Engineer: The target is a bacterial DUF433-containing protein.

Target sequence: MQFEDYFYFFEDEIRLKGHRIWIDDVVNYYHQGYSPEQIASEFPGLKLEVLYATIAYYLHNQAQIDAYITQLKAWRERQYQTARTNSMMHRLRERVQRSP

Starting binder: GLSDRKVEQLAENWFELFAEIINEHIERLSLETIREYFKEFLEMLLEQVKSYDPKALEKFEKILKERFEPFLREVKEERKQ

In silico complex, binder last:
């Protein structure tokens, strides 16, 4: 059993096979001090074996995955701010404000 | 193009912003009016992102519609107390 048997890789994204859970979703809880069992309770249907494999893979590749997570967070923030300042959101807000 | 995950994250961001606007006015808006505003929002947004490849665009629209249903249900339940 290879670690790659647990994951689907797409570019820098690492997704748990059979789930809509990515490695950074797990790592976020891990960084908050959650035990593996506590993390498992946050993902119904996730087998504990897969969770431990995910944490082990993270710890083995920590520098690479931490860098990816930082880049992902920055991308998300840029997209959120771009959306927030889009003129269509101003038009929608005005539309809703004018409503009887 | 955009991965499925990034499409999902973008759709979530846009929906969150829509919901923020609605929630600022929630007490005076009927459920029917909220639906009308969501339709208007979705039409404007899909025009802005029409350059997405067709599969990504289809997924983007699907996610937004799927997020709207539980949002509206929550508003309805809160009004029942």
């Amino acid at each position: 059993m290879q670690f790659e048997d647990y994951f689907y890789f797409f570019e820098d994204e690492i997704r748990l096979k059979g789930h809509r859970i990515w490695i950074d979703d797990v790592v976020n809880y891990y960084h908050q001090g959650y035990s593996p069992e506590q993390i498992a309770s946050e993902f119904p249907g996730l087998k504990l074996e897969v969770l431990y494999a995910t944490i082990a893979y993270y710890l083995h590749n920590q520098a690479q995955i931490d860098a990816y997570i930082t880049q992902l967070k920055a991308w998300r923030e840029r997209q959120y701010q771009t959306a927030r300042t889009n003129s269509m959101m101003h038009r929608l807000r005005e539309r809703v404000q004018r409503s009887p | 193009g955009l991965s499925d995950r990034k499409v999902e994250q973008l759709a979530e961001n846009w929906f969150e912003l829509f919901a923020e606007i609605i929630n600022e006015h929630i007490e005076r808006l009927s459920l029917e009016t909220i639906r009308e505003y969501f339709k208007e929002f979705l039409e404007m947004l899909l025009e802005q992102v029409k350059s997405y490849d067709p599969k990504a665009l289809e997924k983007f629209e699907k996610i937004l519609k799927e997020r709207f249903e539980p949002f509206l249900r929550e508003v309805k339940e809160e009004r029942k107390q």

Analyst: All structures and binding effects here are computed predictions, not measurements.

Engineer: The first step mutates the binder with R28H and L45I. Arg28 hydrogen-bonds to the target's backbone at Val96, Gln97, Ser99 and Pro100; Leu45 meets target Met88.

Analyst: The pair is expected to reduce affinity, so the start remains the baseline. Ile45 keeps its contact, but His28 only grazes Pro100, probably lacking arginine's reach.

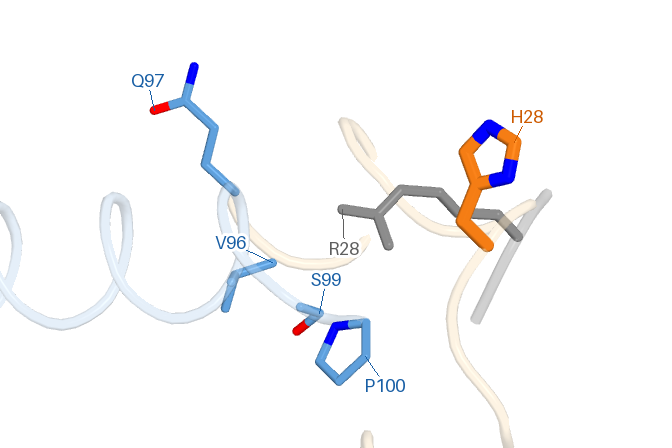
R28H (old side chain gray, new orange) beside target Val96, Gln97, Ser99 and Pro100 (blue). The close-ups each come from a single predicted structure, whose polar contacts are dashed; only those that persist from model to model count as bonds in the text.

Engineer: What about S3T and K59R? Ser3 touches target Phe10 and hydrogen-bonds to Glu13; Lys59 has no stable partner.

Analyst: This better predicted binder becomes the baseline. Thr3 keeps both interactions and also rests against Glu13, plausibly through its extra methyl. Arg59 approaches the like-charged target Arg20. Neither mutation can be credited alone.

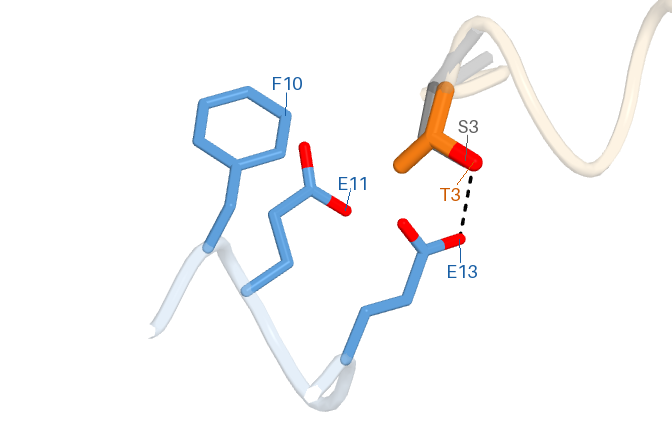
S3T beside target Phe10, Glu11 and Glu13.

Engineer: And E20R with F41I? Glu20 skims target Tyr80, while Phe41 lies against Met88, Met89 and Leu92.

Analyst: That is a far poorer predicted binder, and is discarded. Arg20 remains peripheral, while Ile41 loses Met88. The smaller side chain may underfill this hydrophobic patch.

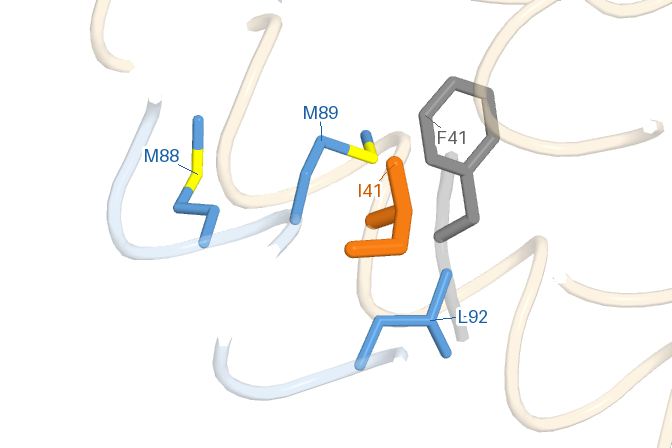
F41I beside target Met88, Met89 and Leu92.

Engineer: Next come Y37I and Q48Y. Tyr37 contacts target Arg95 and Val96 and hydrogen-bonds to Ser99; Gln48 touches Met88 and hydrogen-bonds to Asn86.

Analyst: Predicted affinity is about unchanged, so the baseline stays. Both hydrogen bonds go, but a new salt bridge from binder Glu36 to target Arg95 may compensate.

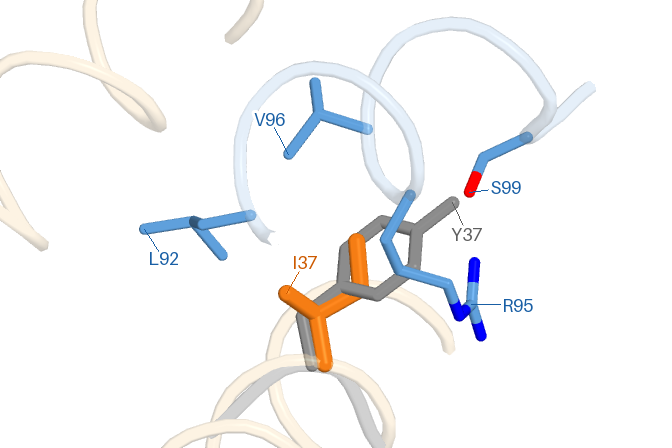
Y37I beside target Leu92, Arg95, Val96 and Ser99.

Engineer: How about L17K and L29A? Leu17 nestles among target Tyr80, Ala83 and Arg84; Leu29 brushes Val96 and Ser99.

Analyst: They are expected to reduce affinity and are dropped. Lys17 trades Tyr80 and Ala83 for target Met89, and nearby Arg93 may repel it. Ala29 holds no lasting contact.

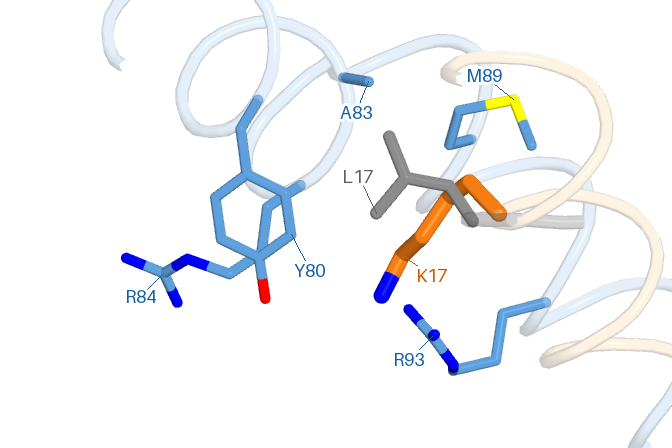
L17K beside target Tyr80, Ala83, Arg84, Met89 and Arg93.

Engineer: E8D and E24Q? These glutamates form salt bridges with target Arg20 and Arg93, respectively.

Analyst: Predicted binding hardly moves, and neither is kept. Asp8 preserves its bridge while Gln24 disengages, suggesting the Arg93 bridge is dispensable.

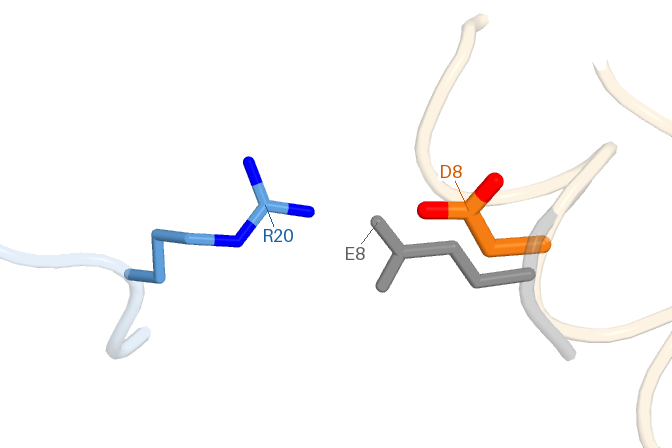
E8D beside target Arg20.

Engineer: Suppose E8D comes with Q48I, where the old residues meet target Arg20, and Asn86 and Met88, respectively.

Analyst: The baseline holds, with similar predicted affinity. Asp8 again pairs with Arg20 and Ile48 covers Met88, so the lost Asn86 hydrogen bond seems to matter little.

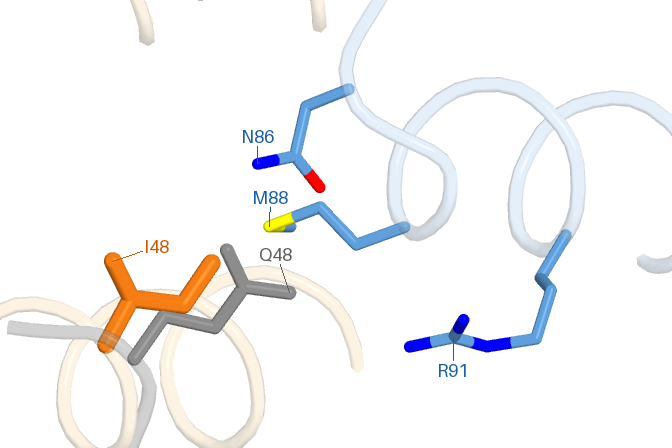
Q48I beside target Asn86, Met88 and Arg91.

Engineer: Take E24Q with R28K. Glu24 pairs with target Arg93; Arg28 bonds to the backbone of Val96, Gln97 and Ser99.

Analyst: This comparable predicted binder is not adopted. Gln24 loses its bridge, but Lys28 still bonds to Val96 and Gln97. A long, positive hydrogen-bond donor apparently suffices.

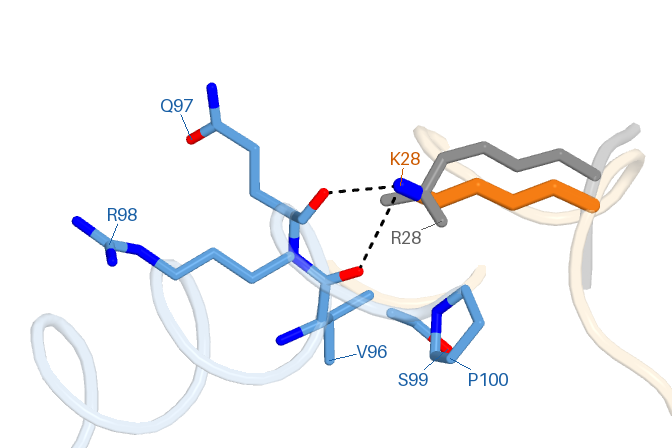
R28K beside target Val96 through Pro100.

Engineer: What of G1H and Y37A? Gly1 grazes target Glu11; Tyr37 leans on Arg95, Val96 and Ser99, hydrogen-bonding to that serine.

Analyst: Together they are expected to enhance affinity, giving a new baseline. His1 has no firm contact, and Ala37 only skims the target. Elsewhere, binder Arg5 gains a backbone hydrogen bond to target Glu13, and binder Glu8 settles against target Arg20 and Trp22. The binder may sit differently, but the mutated residues' own contacts don't explain the gain.

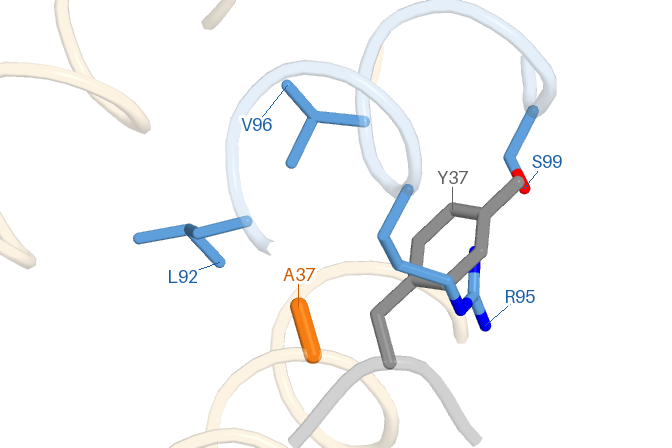
Y37A beside target Leu92, Arg95, Val96 and Ser99.

Engineer: Then E16D and L29F? Glu16 forms a salt bridge with target Arg76, and Leu29 now rests on Val96.

Analyst: Expected affinity is much the same, so both are set aside. Asp16 keeps the bridge and Phe29 adds target Pro100, perhaps offset by binder Arg28 losing hydrogen bonds.

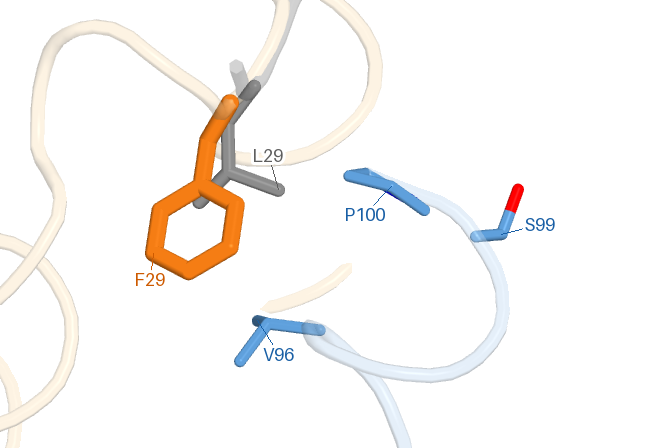
L29F beside target Val96, Ser99 and Pro100.

Engineer: Consider E20F and T33G. Glu20 brushes target Tyr80; Thr33 hydrogen-bonds to Pro100's backbone.

Analyst: Predicted binding stays level, leaving the baseline in place. Phe20 finds no stable partner and Gly33 loses the bond, suggesting neither position bears much load.

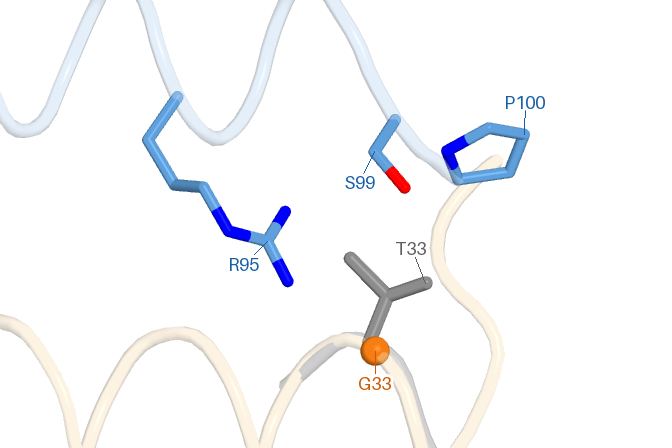
T33G beside target Arg95, Ser99 and Pro100.

Engineer: Q9W with L45I? Gln9 touches target Leu72 and hydrogen-bonds to Arg76; Leu45 contacts Met88.

Analyst: Little change in affinity is expected, and neither carries forward. Trp9 lies against target Arg76 and Gln79, possibly replacing the hydrogen bond with packing. Ile45 retains Met88, which hints that R28H caused the first step's loss.

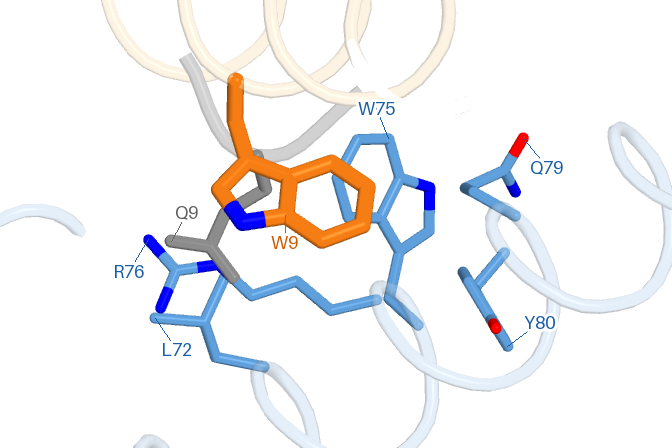
Q9W beside target Leu72, Trp75, Arg76, Gln79 and Tyr80.

Engineer: How do K6A and A37I fare? Lys6 lies on target Trp75; Ala37 skims Leu92, Arg95 and Val96.

Analyst: They give a similar predicted binder, and the baseline stands. Ala6 still touches Trp75. Ile37 engages Arg95 and Val96, but binder Leu29 and Phe41 lose contacts, perhaps cancelling any benefit.

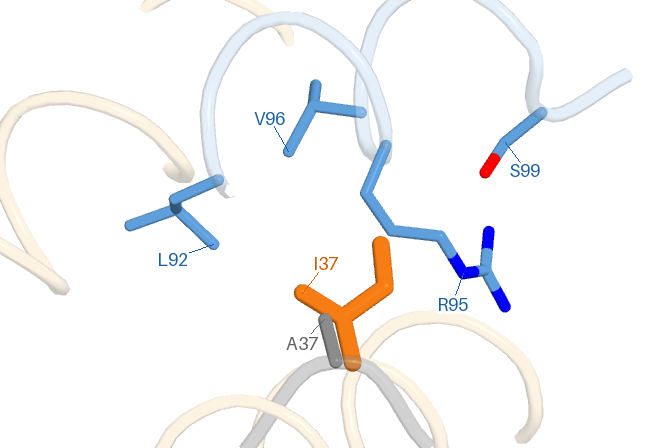
A37I beside target Leu92, Arg95, Val96 and Ser99.

Engineer: Now E8L and L45M. Glu8 touches target Trp22 and forms a salt bridge with Arg20; Leu45 meets Met88.

Analyst: This step is expected to reduce affinity and is rejected. Leu8 keeps only Trp22, while Met45 stays on Met88. Since aspartate is tolerated at position 8, losing the negative charge is a plausible cause.

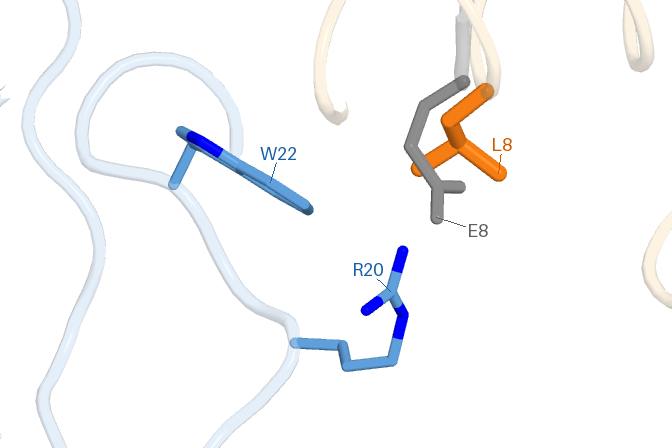
E8L beside target Arg20 and Trp22.

Engineer: And N13I with L29G? Asn13 hydrogen-bonds to target Arg76's backbone and side chain and touches Tyr80; Leu29 covers Val96.

Analyst: A much poorer predicted binder results, so neither stays. Ile13 contacts target Arg76, Gln79 and Tyr80, but its side chain cannot hydrogen-bond. Gly29 gives up Val96, and binder Arg28 loses its bond there. Either site could be responsible.

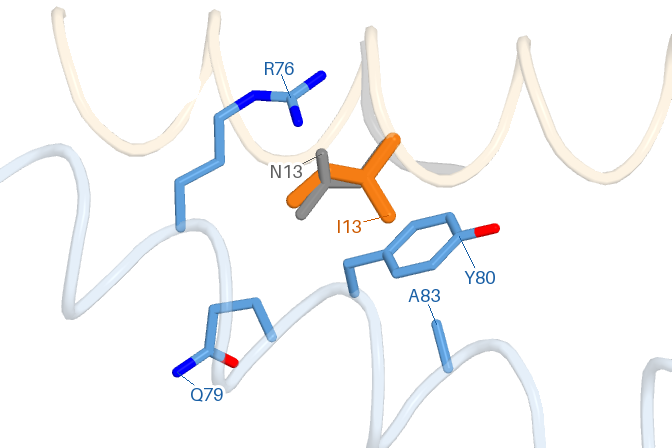
N13I beside target Arg76, Gln79, Tyr80 and Ala83.

Engineer: What about L29W and M44Y? Leu29 sits on target Val96, and Met44 on Met88 and Arg91.

Analyst: They are expected to reduce affinity and are left behind. Trp29 adds target Arg95 and Tyr44 hydrogen-bonds to Asn86, but binder Glu40, Leu45 and Gln48 lose interactions. The large rings may crowd their neighbours.

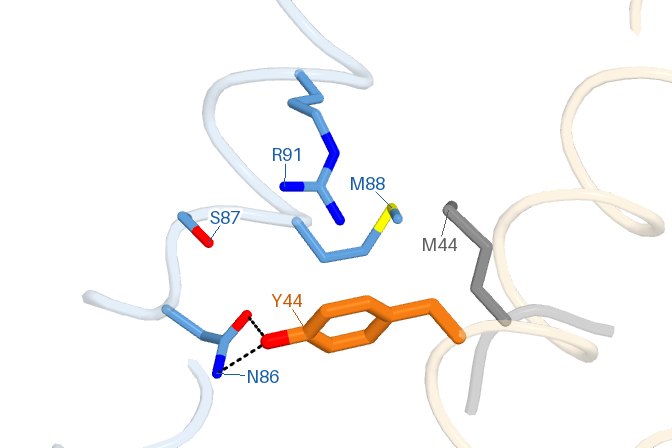
M44Y beside target Asn86, Ser87, Met88 and Arg91.

Engineer: Next are R5K and Q9I. Arg5 contacts target Glu13 and Trp22, with salt bridges to Asp24 and Asp25; Gln9 touches Leu72 and hydrogen-bonds to Arg76.

Analyst: The result is a better predicted binder and the new baseline. Lys5 keeps the packing and bridges, though not the backbone bond to Glu13. Ile9 loses the hydrogen bond but fits against target Leu72, Trp75 and Arg76. That largely nonpolar surface may suit isoleucine, although the mutations' effects aren't separated.

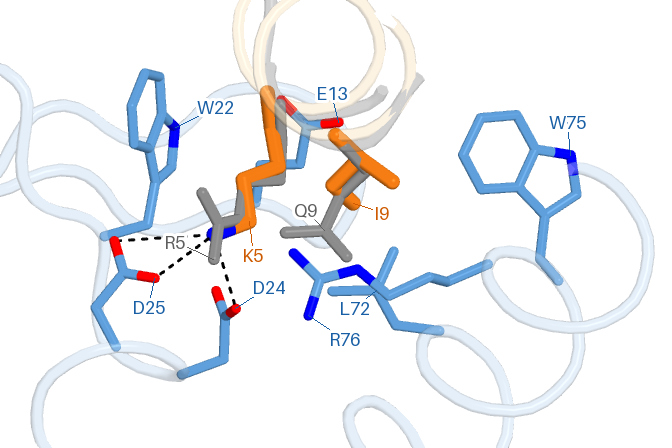
R5K and Q9I beside target Glu13, Trp22, Asp24, Asp25, Leu72, Trp75 and Arg76.

Engineer: And D4F with K6Y? Asp4 rests on target Trp22, and Lys6 on Trp75.

Analyst: This poorer predicted binder leaves the baseline intact. Tyr6 adds target Leu72, but Phe4 and binder Glu8 both lose Trp22, which may outweigh that addition.

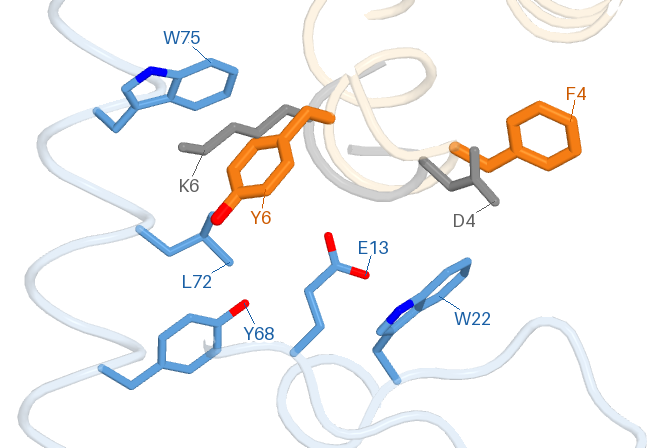
K6Y and D4F beside target Glu13, Trp22, Tyr68, Leu72 and Trp75.

Engineer: Which design is best overall?

Analyst: The one carrying G1H, S3T, R5K, Q9I, Y37A and K59R. It is a far better predicted binder than the start, with a confidently modelled interface.

Its sequence: HLTDKKVEILAENWFELFAEIINEHIERLSLETIREAFKEFLEMLLEQVKSYDPKALERFEKILKERFEPFLREVKEERKQ

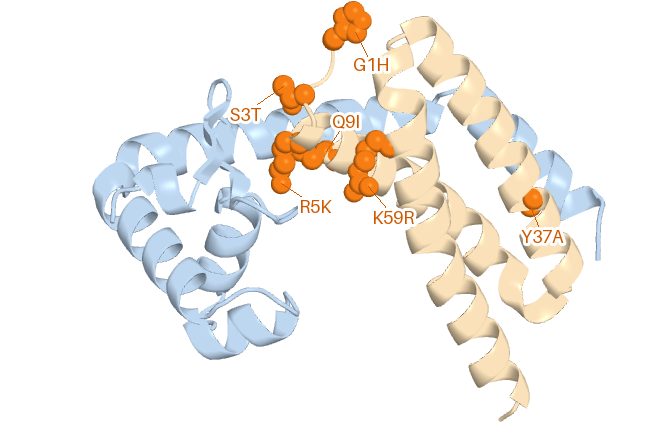
The final complex, with the target pale blue, the binder pale orange and side chains differing from the start as orange spheres.

Engineer: What does this target want from a binder?

Analyst: The predictions favor a hydrophobic face, with binder Ile9, Leu10, Trp14, Leu17, Phe18, Ile21, Phe41, Met44 and Leu45 following the target from Leu72 to Arg93. Polar anchors accompany it: threonine at binder position 3 for target Glu13, a positive residue at 5 for Asp24 and Asp25, asparagine at 13 for Arg76, and arginine or lysine at 28 for the target's C-terminal backbone. They also favor leucine or phenylalanine at 29 and an acid at 8, although the final model lacks its salt bridge. Alanine suffices at 37.

Because mutations come in pairs, individual blame is tentative. Still, the predictions argue against a positive charge at 17, histidine at 28, isoleucine at 13 or 41, tiny residues or tryptophan at 29, and aromatic rings at 44 or at 4 and 6 together.